User: What surface does this nanobody cover on its target, a ribonuclease P protein component from a Syntrophomonadaceae bacterium?

Target: MLNKDYRINKKKDYNNIYDKGKKIPGKYMVVFIAASQCEHSRFGIVASKKVGHAVERNLAKRRLRTVIYQNMGEIKDKVDVIVVARPAIKNAGWDQVNDDYRRIMRRAGLC

Starting nanobody: QVQLQESGGGLVQAGGSLRLSCAASGRTEDINRMGWYRQAPGKERELVATILGDTIRTYADSVRGRFTIARDNAKNTVYLQMNSLNPEDTAVYYCNARVYSAASDENYDYWGQGTQVTVSS

In silico complex, binder last:
């Protein structure tokens, strides 16, 4: 789905985005946005133990990767994006997660 | 509901600099993104630079390091400082503002009329 080059891999990059980025909360996730350090956009996904056990966390990450992948072509700006799952995501259907992500991205000016 | 007025275009020699300005008027409080696009003859309009809110600046690969976008929030004006210009930068430059409508849950793009930049060799 996401090429390794399009993933935010380094802890220092996550910390920088959390510190300097714009935070936009949604119903099922919180999204942090900063200018990309690369010549293309990069994406990171976080699901803490607040989301649930390993099965729930892995499912949340898979759904968010798919949502990011399906929508990344609409993003023309070169940004670093971290998507943090909220516990409520466990009770959401696919369309609800996708709609929440898209609304957040529209509010950010990216879609 | 948003009107955009570009200025600062013109003729410049290769290696030179220009500064474009774009003033936004009307209902500007819901602008979430401003930017510059350009279109050369026979080519598609392409993104040059954007600013999300007033802090997150992004650039096309072809202009990174040479162009700088900045926003003056007090005047609702966005600037494009263009340095080290080359003939490939010749185009009509368009200002863009994106407005989020909570009522429709959609973004709307507004465009200026464009300003010509010509870089001679």
């Amino acid at each position: 789905m996401l090429n390794k080059d399009y993933r935010i891999n380094k802890k220092k990059d996550y910390n920088n985005i959390y510190d300097k980025g714009k935070k936009i909360p949604g119903k099922y996730m919180v999204v942090f946005i900063a200018a990309s350090q690369c010549e293309h956009s990069r994406f990171g996904i976080v699901a803490s133990k607040k989301v649930g056990h390993a099965v729930e966390r892995n499912l949340a990450k898979r759904r968010l990767r798919t949502v990011i992948y399906q929508n990344m072509g609409e993003i023309k700006d070169k940004v670093d994006v971290i998507v943090v799952a909220r516990p409520a995501i466990k009770n959401a259907g696919w369309d609800q997660v996708n709609d929440d992500y898209r609304r957040i991205m529209r509010r950010a000016g990216l879609c | 509901q948003v009107q955009l007025q570009e200025s600062g275009g013109g003729l410049v020699q290769a290696g030179g600099s220009l500064r474009l300005s774009c003033a936004a008027s009307g209902r500007t409080e819901d602008i979430n993104r401003m930017g510059w696009y350009r279109q050369a003859p026979g080519k598609e309009r392409e993104l040059v630079a954007t600013i999300l809110g007033d802090t997150i600046r992004t650039y096309a690969d072809s202009v990174r390091g040479r162009f700088t976008i900045a926003r003056d929030n007090a005047k609702n004006t966005v600037y494009l400082q263009m340095n080290s210009l080359n003939p490939e930068d010749t185009a009509v430059y368009y200002c863009n503002a994106r407005v989020y409508s909570a009522a429709s849950d959609e973004n709307y793009d507004y465009w200026g009329q464009g300003t010509q930049v010509t870089v001679s060799s």

Advisor: It covers the target's helical Arg103, Arg106 and Arg107, the tail from Gly109 to Cys111, a strand from Ile33 to Ala35, and the Lys76 to Lys78 loop. Numbering runs sequentially along each chain, without an antibody scheme. All structures and effects here are computed predictions, and none is measured in a lab.

User: What does E106R do? The binder's Glu106, in CDR3, only grazes the target's Arg106.

Advisor: By the model, binding is about as likely as before. The new arginine also just brushes that residue, probably too lightly for charge to matter. The starting design remains the template, the best so far.

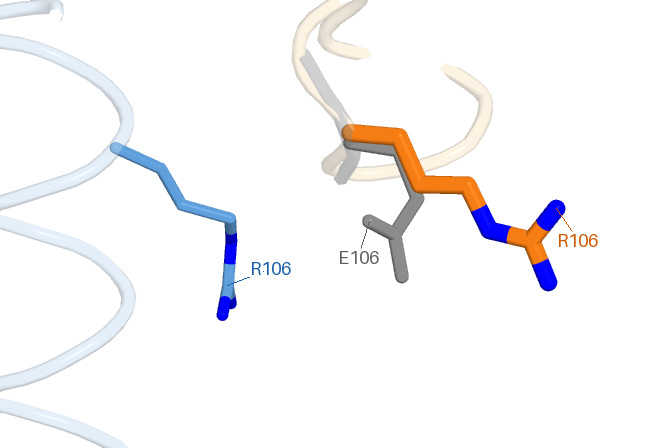
E106R beside the target's Arg106, with the old side chain gray, the new one orange and target residues blue. These views use one predicted model apiece and draw its polar contacts as dashes; the text goes by what most predictions agree on, which may be fewer bonds.

User: And T55N? Thr55, in CDR2, has no stable contact with the target.

Advisor: The predicted chance of binding holds level, so the template stays. Asn55 makes no lasting contact either. Elsewhere, gains such as hydrogen bonds from the binder's Thr58 and Tyr59 to the target's Lys78 may offset some lost packing.

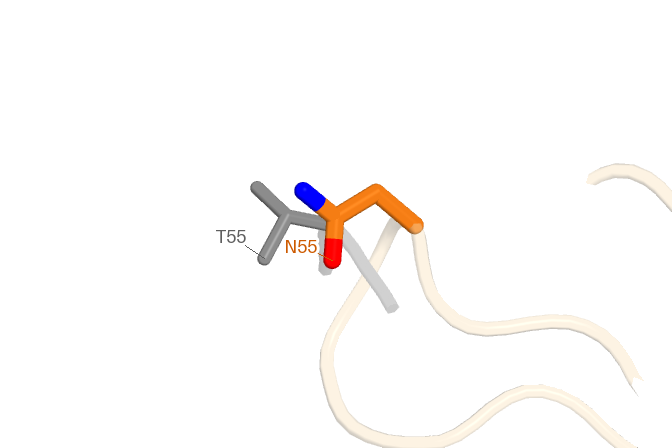
T55N, with no target residue near enough to draw.

User: What about I56F+Y100Q? CDR2's Ile56 rests on the target's Ile33, Ala34 and Ala35, and CDR3's Tyr100 on its Arg106 and Arg107.

Advisor: This variant is far less likely to bind, by the model, and is dropped. No reliable placement emerges. Phenylalanine may crowd the strand, or glutamine may lack the flat face that suits arginines, but the pair cannot separate these effects.

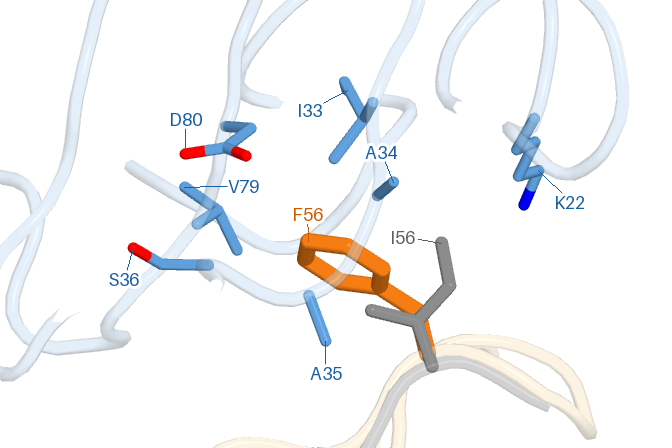
I56F laid onto the template's pose, near target residues including Ile33, Ala34 and Ala35.

User: How does G53E+N107T fare? Gly53, in CDR2, makes no regular contact. Asn107, in CDR3, leans on the target's Arg106 and hydrogen-bonds to the backbone there and at Cys111.

Advisor: The model finds it more likely to bind, and it becomes the template. Glu53 reaches the target's Lys22, plausibly helped by their opposite charges. Thr107 gives up the target's Arg106 but keeps the bond to Cys111 and now packs against it. Neither mutation can be credited alone.

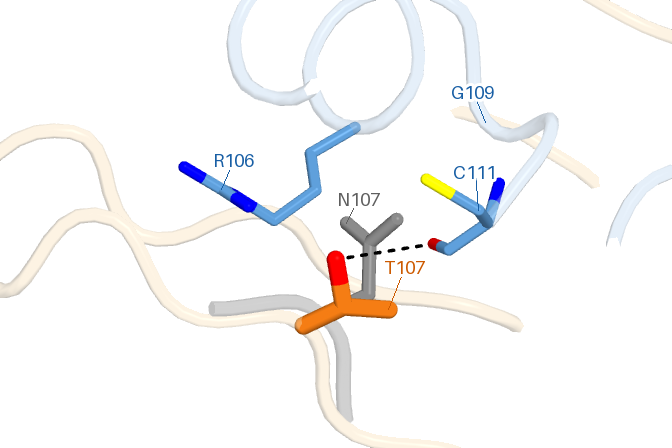
N107T with the target's Arg106, Gly109 and Cys111.

User: What happens with L52Y? Leu52, in CDR2, sits against the target's Leu110.

Advisor: Binding becomes much less likely in the prediction, so Leu52 stays. The tyrosine hydrogen-bonds to the target's Asp77 and touches Ala108 through Leu110. However, the binder's Thr50 loses its hold on Asp77, and its Leu47 leaves the target's Lys76. The larger ring seems to make its contacts at its neighbours' expense.

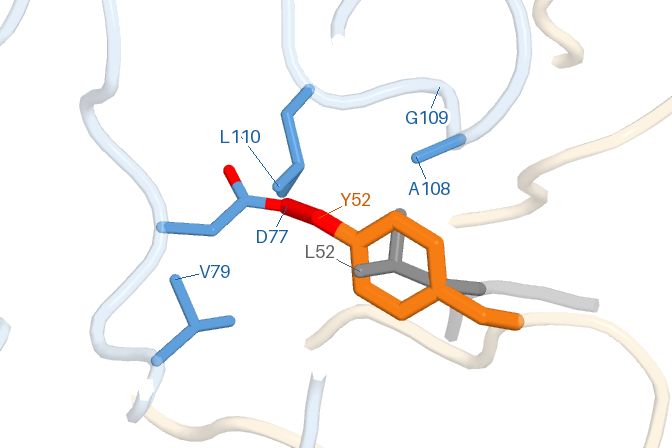
L52Y among the target's Asp77, Val79, Ala108, Gly109 and Leu110.

User: And Y100R+D105W? Tyr100 lies on the target's Arg106 and Arg107, while CDR3's Asp105 forms salt bridges with its Arg103 and Arg106.

Advisor: The model rates this far less likely to bind, and it is set aside. It has no dependable pose. Adding a positive charge and removing a negative one probably suits this arginine cluster poorly, though each mutation's share is unknown.

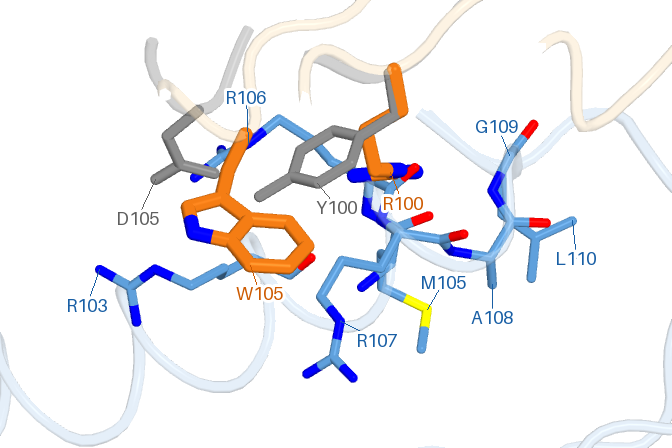
Y100R+D105W laid onto the template's pose, near the target's Arg103, Arg106 and Arg107.

User: What of R33N? Arg33, in CDR1, makes a salt bridge with the target's Asp77 and touches its Gly109.

Advisor: Predicted binding is much less likely, and Arg33 is kept. The model cannot place the variant with confidence. Asparagine is short and neutral, so it presumably cannot replace that charge pair.

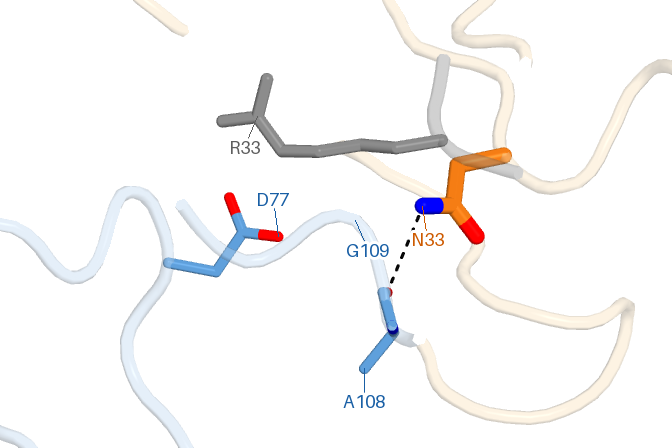
R33N with the target's Asp77, Ala108 and Gly109.

User: What does T55N do on the current template? Thr55 still has no stable contact.

Advisor: Here the variant is more likely to bind, by the model, and takes over as the template. Asn55 itself stays off the target, but the neighbouring Asp54 gains packing and a salt bridge with the target's Lys22. The effect looks indirect, perhaps through loop shape, and seems to depend on the earlier G53E+N107T.

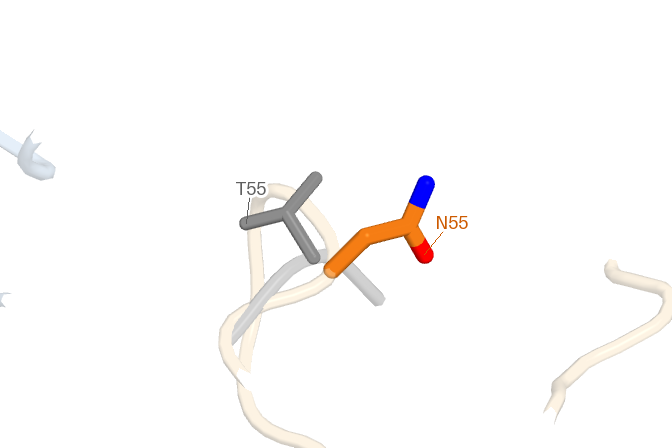
T55N, with no target residue within drawing range.

User: How about D105I? Asp105 lies against the target's Arg103 and holds its Arg106 through a salt bridge and a backbone hydrogen bond.

Advisor: The modelled likelihood of binding falls sharply, so aspartate stays. No trustworthy pose is found. Isoleucine cannot pair with arginine's charge, and neither could the earlier tryptophan, which suggests the acid matters.

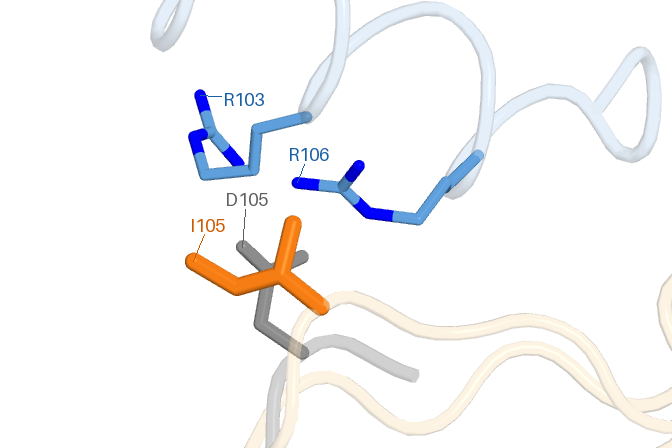
D105I laid onto the template's pose, beside the target's Arg103 and Arg106.

User: And N32Y? Asn32, in CDR1, hydrogen-bonds to the backbone of the target's Arg106 and Arg107.

Advisor: By the model it is far less likely to bind, and it is discarded. Its placement is uncertain. A large ring may not fit so close to the end of the target's helix.

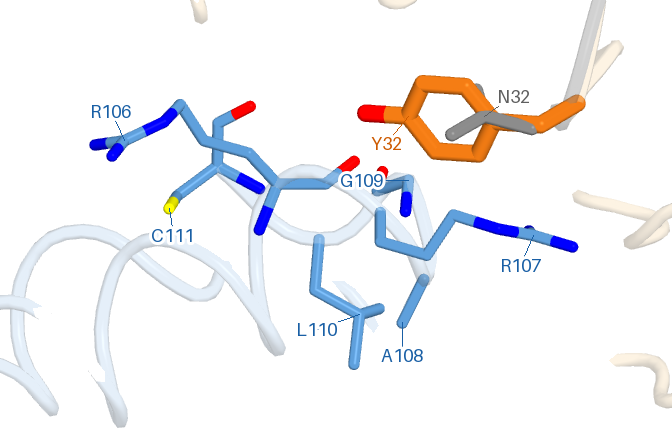
N32Y laid onto the template's pose, along the target's Arg106 through Cys111.

User: What comes of I56Q? Ile56 covers the target's Ile33, Ala34 and Ala35.

Advisor: This is much less likely to bind in the prediction, leaving the template unchanged. The model settles on no convincing pose. Glutamine's polar amide is probably a poor match for that nonpolar patch.

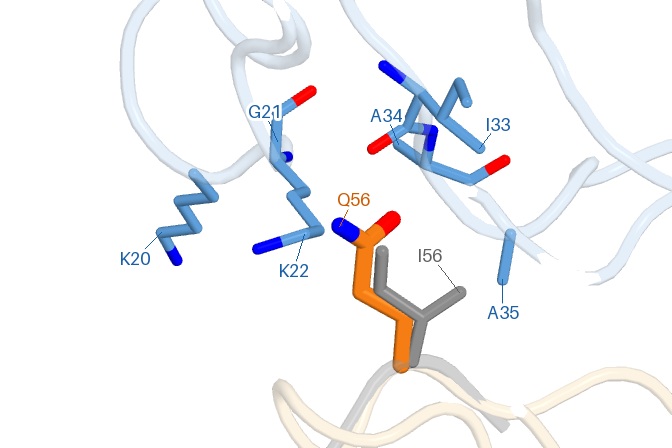
I56Q laid onto the template's pose, near the target's Lys22, Ile33, Ala34 and Ala35.

User: What about N32V+E106R? Asn32 bonds to the backbone of the target's Arg106 and Arg107, and the binder's Glu106 now has no consistent contact.

Advisor: The model sees binding as about equally likely, so neither mutation is adopted. Val32 loses those bonds but nestles against the target's Gly109, and the new arginine only skims the target's Arg106. Bulk, more than lost hydrogen bonds, may therefore explain the tyrosine result.

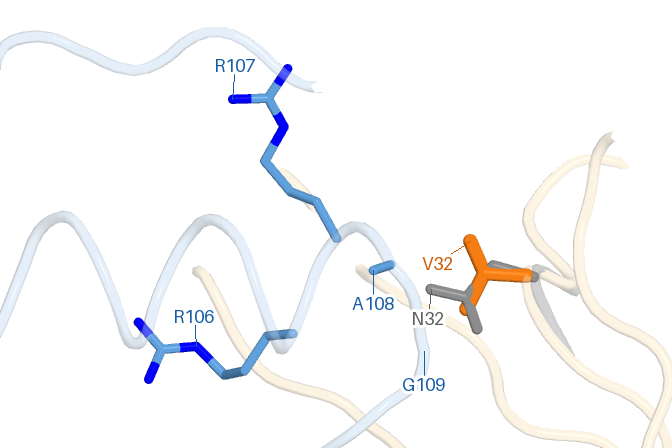
N32V with the target's Arg106, Arg107, Ala108 and Gly109.

User: And T58W+Y100W? Thr58, in CDR2, lightly touches the target's Ala35 and Asp77 through Val79. Tyr100 rests on its Arg106 and Arg107.

Advisor: The pair is far less likely to bind, by the model, and is not kept. Trp58 presses on the target's Asp77 and Lys78, and Trp100 spans all three helix arginines. Yet the binder's Leu47, Thr50 and Asp61 lose their packing on the target's Lys76, Asp77 and Glu39, respectively. The added bulk may pry that side away, though neither tryptophan is isolated.

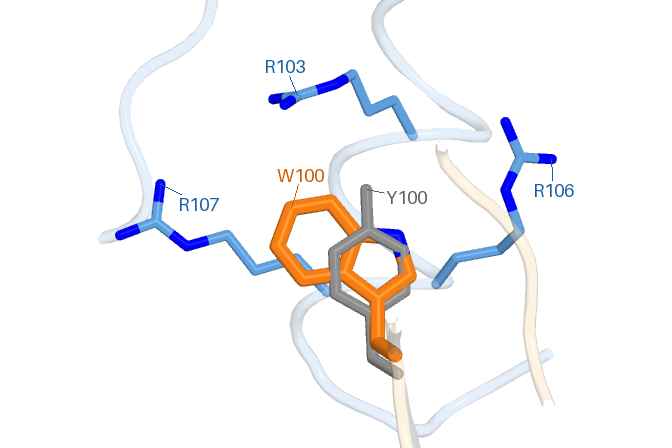
Y100W against the target's Arg103, Arg106 and Arg107.

User: How does I56R fare? Again, Ile56 sits on the target's Ile33 to Ala35.

Advisor: Its predicted chance of binding drops steeply, so isoleucine remains. No credible pose appears. Arginine would bring a long, charged chain to a nonpolar patch near the target's Lys22. With the glutamine and phenylalanine variants, this suggests a need for a compact hydrophobic residue.

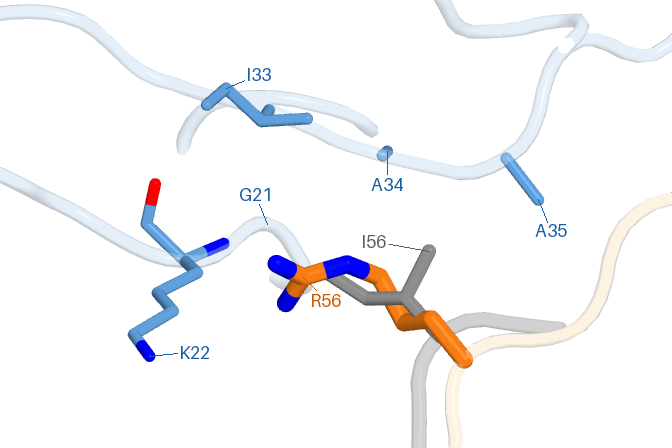
I56R laid onto the template's pose, near the target's Lys22, Ile33, Ala34 and Ala35.

User: What about E106R alone on this template, where the binder's Glu106 makes no lasting contact?

Advisor: It is about as likely to bind as the template, by the model, and is not carried forward. The arginine stays clear of the target too, which probably explains the tolerance.

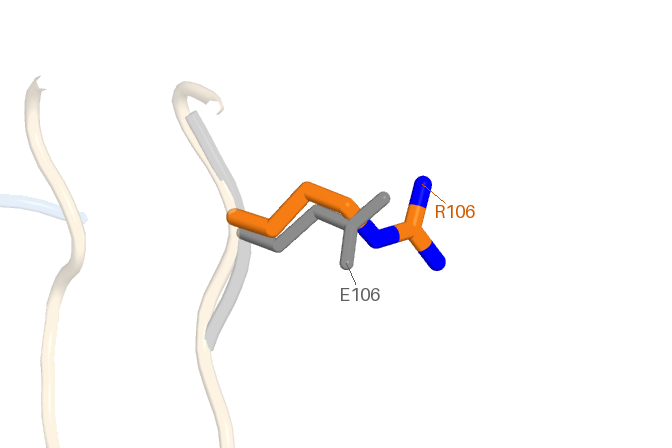
E106R, with no target residue close enough to show.

User: And N32V alone, replacing the asparagine that bonds to the backbone of the target's Arg106 and Arg107?

Advisor: The modelled likelihood of binding is essentially unchanged, and Asn32 stays. Valine again packs against the target's Gly109, which may compensate for the missing bonds.

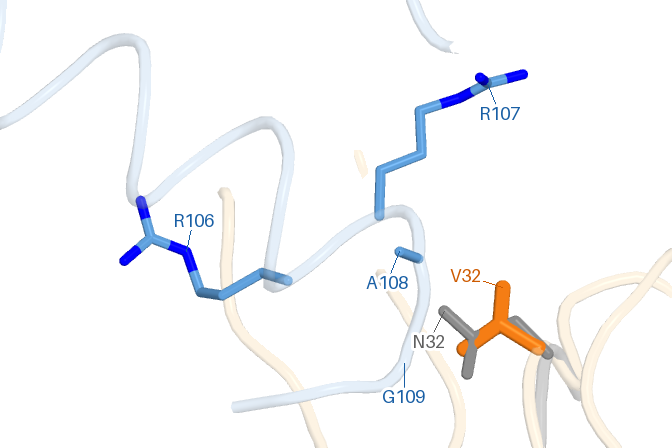
N32V beside the target's Arg106 through Gly109.

User: Which design is best overall, and what does this target want?

Advisor: The best carries G53E+T55N+N107T. By the model, it is more likely to bind than the start, with a confidently predicted interface.

Final nanobody: QVQLQESGGGLVQAGGSLRLSCAASGRTEDINRMGWYRQAPGKERELVATILEDNIRTYADSVRGRFTIARDNAKNTVYLQMNSLNPEDTAVYYCNARVYSAASDETYDYWGQGTQVTVSS

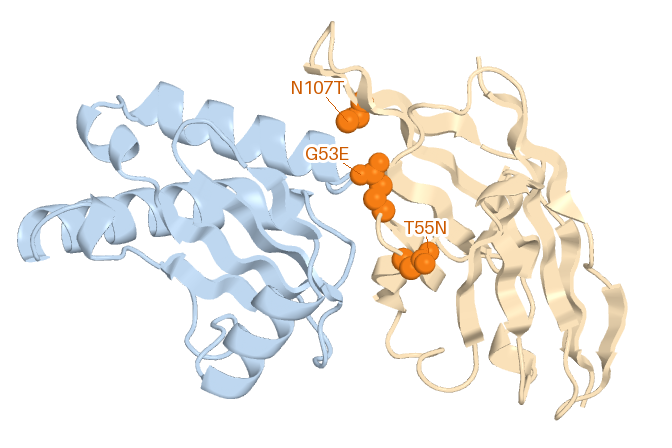
The final complex, with the target pale blue, the binder pale orange and side chains that differ from the start as orange spheres.

The predictions favor complementary charges. The binder's Arg33 pairs with the target's Asp77, and its Asp105 with the target's Arg106. Its Glu53 and Asp54 form salt bridges with the target's Lys22, and Glu53 also pairs with the target's Arg107, in a loop that Asn55 seems to help arrange.

They also favor modest hydrophobic side chains, with the binder's Ile56 on the target's Ile33 to Ala35 and its Leu52 on the target's Leu110. The binder's Tyr100 on the helix arginines and Thr107 on the target's Cys111 look worth keeping, though neither position is varied alone. Binder position 32 accepts a small residue, asparagine or valine, and position 106 tolerates either charge.

The changes they disfavor are removing the charge at binder position 33 or 105, making 56 polar, and putting large rings at 32 or 52. Added bulk that loosens the hold on the target's Lys76 and Asp77 also fares poorly, even when it makes new contacts.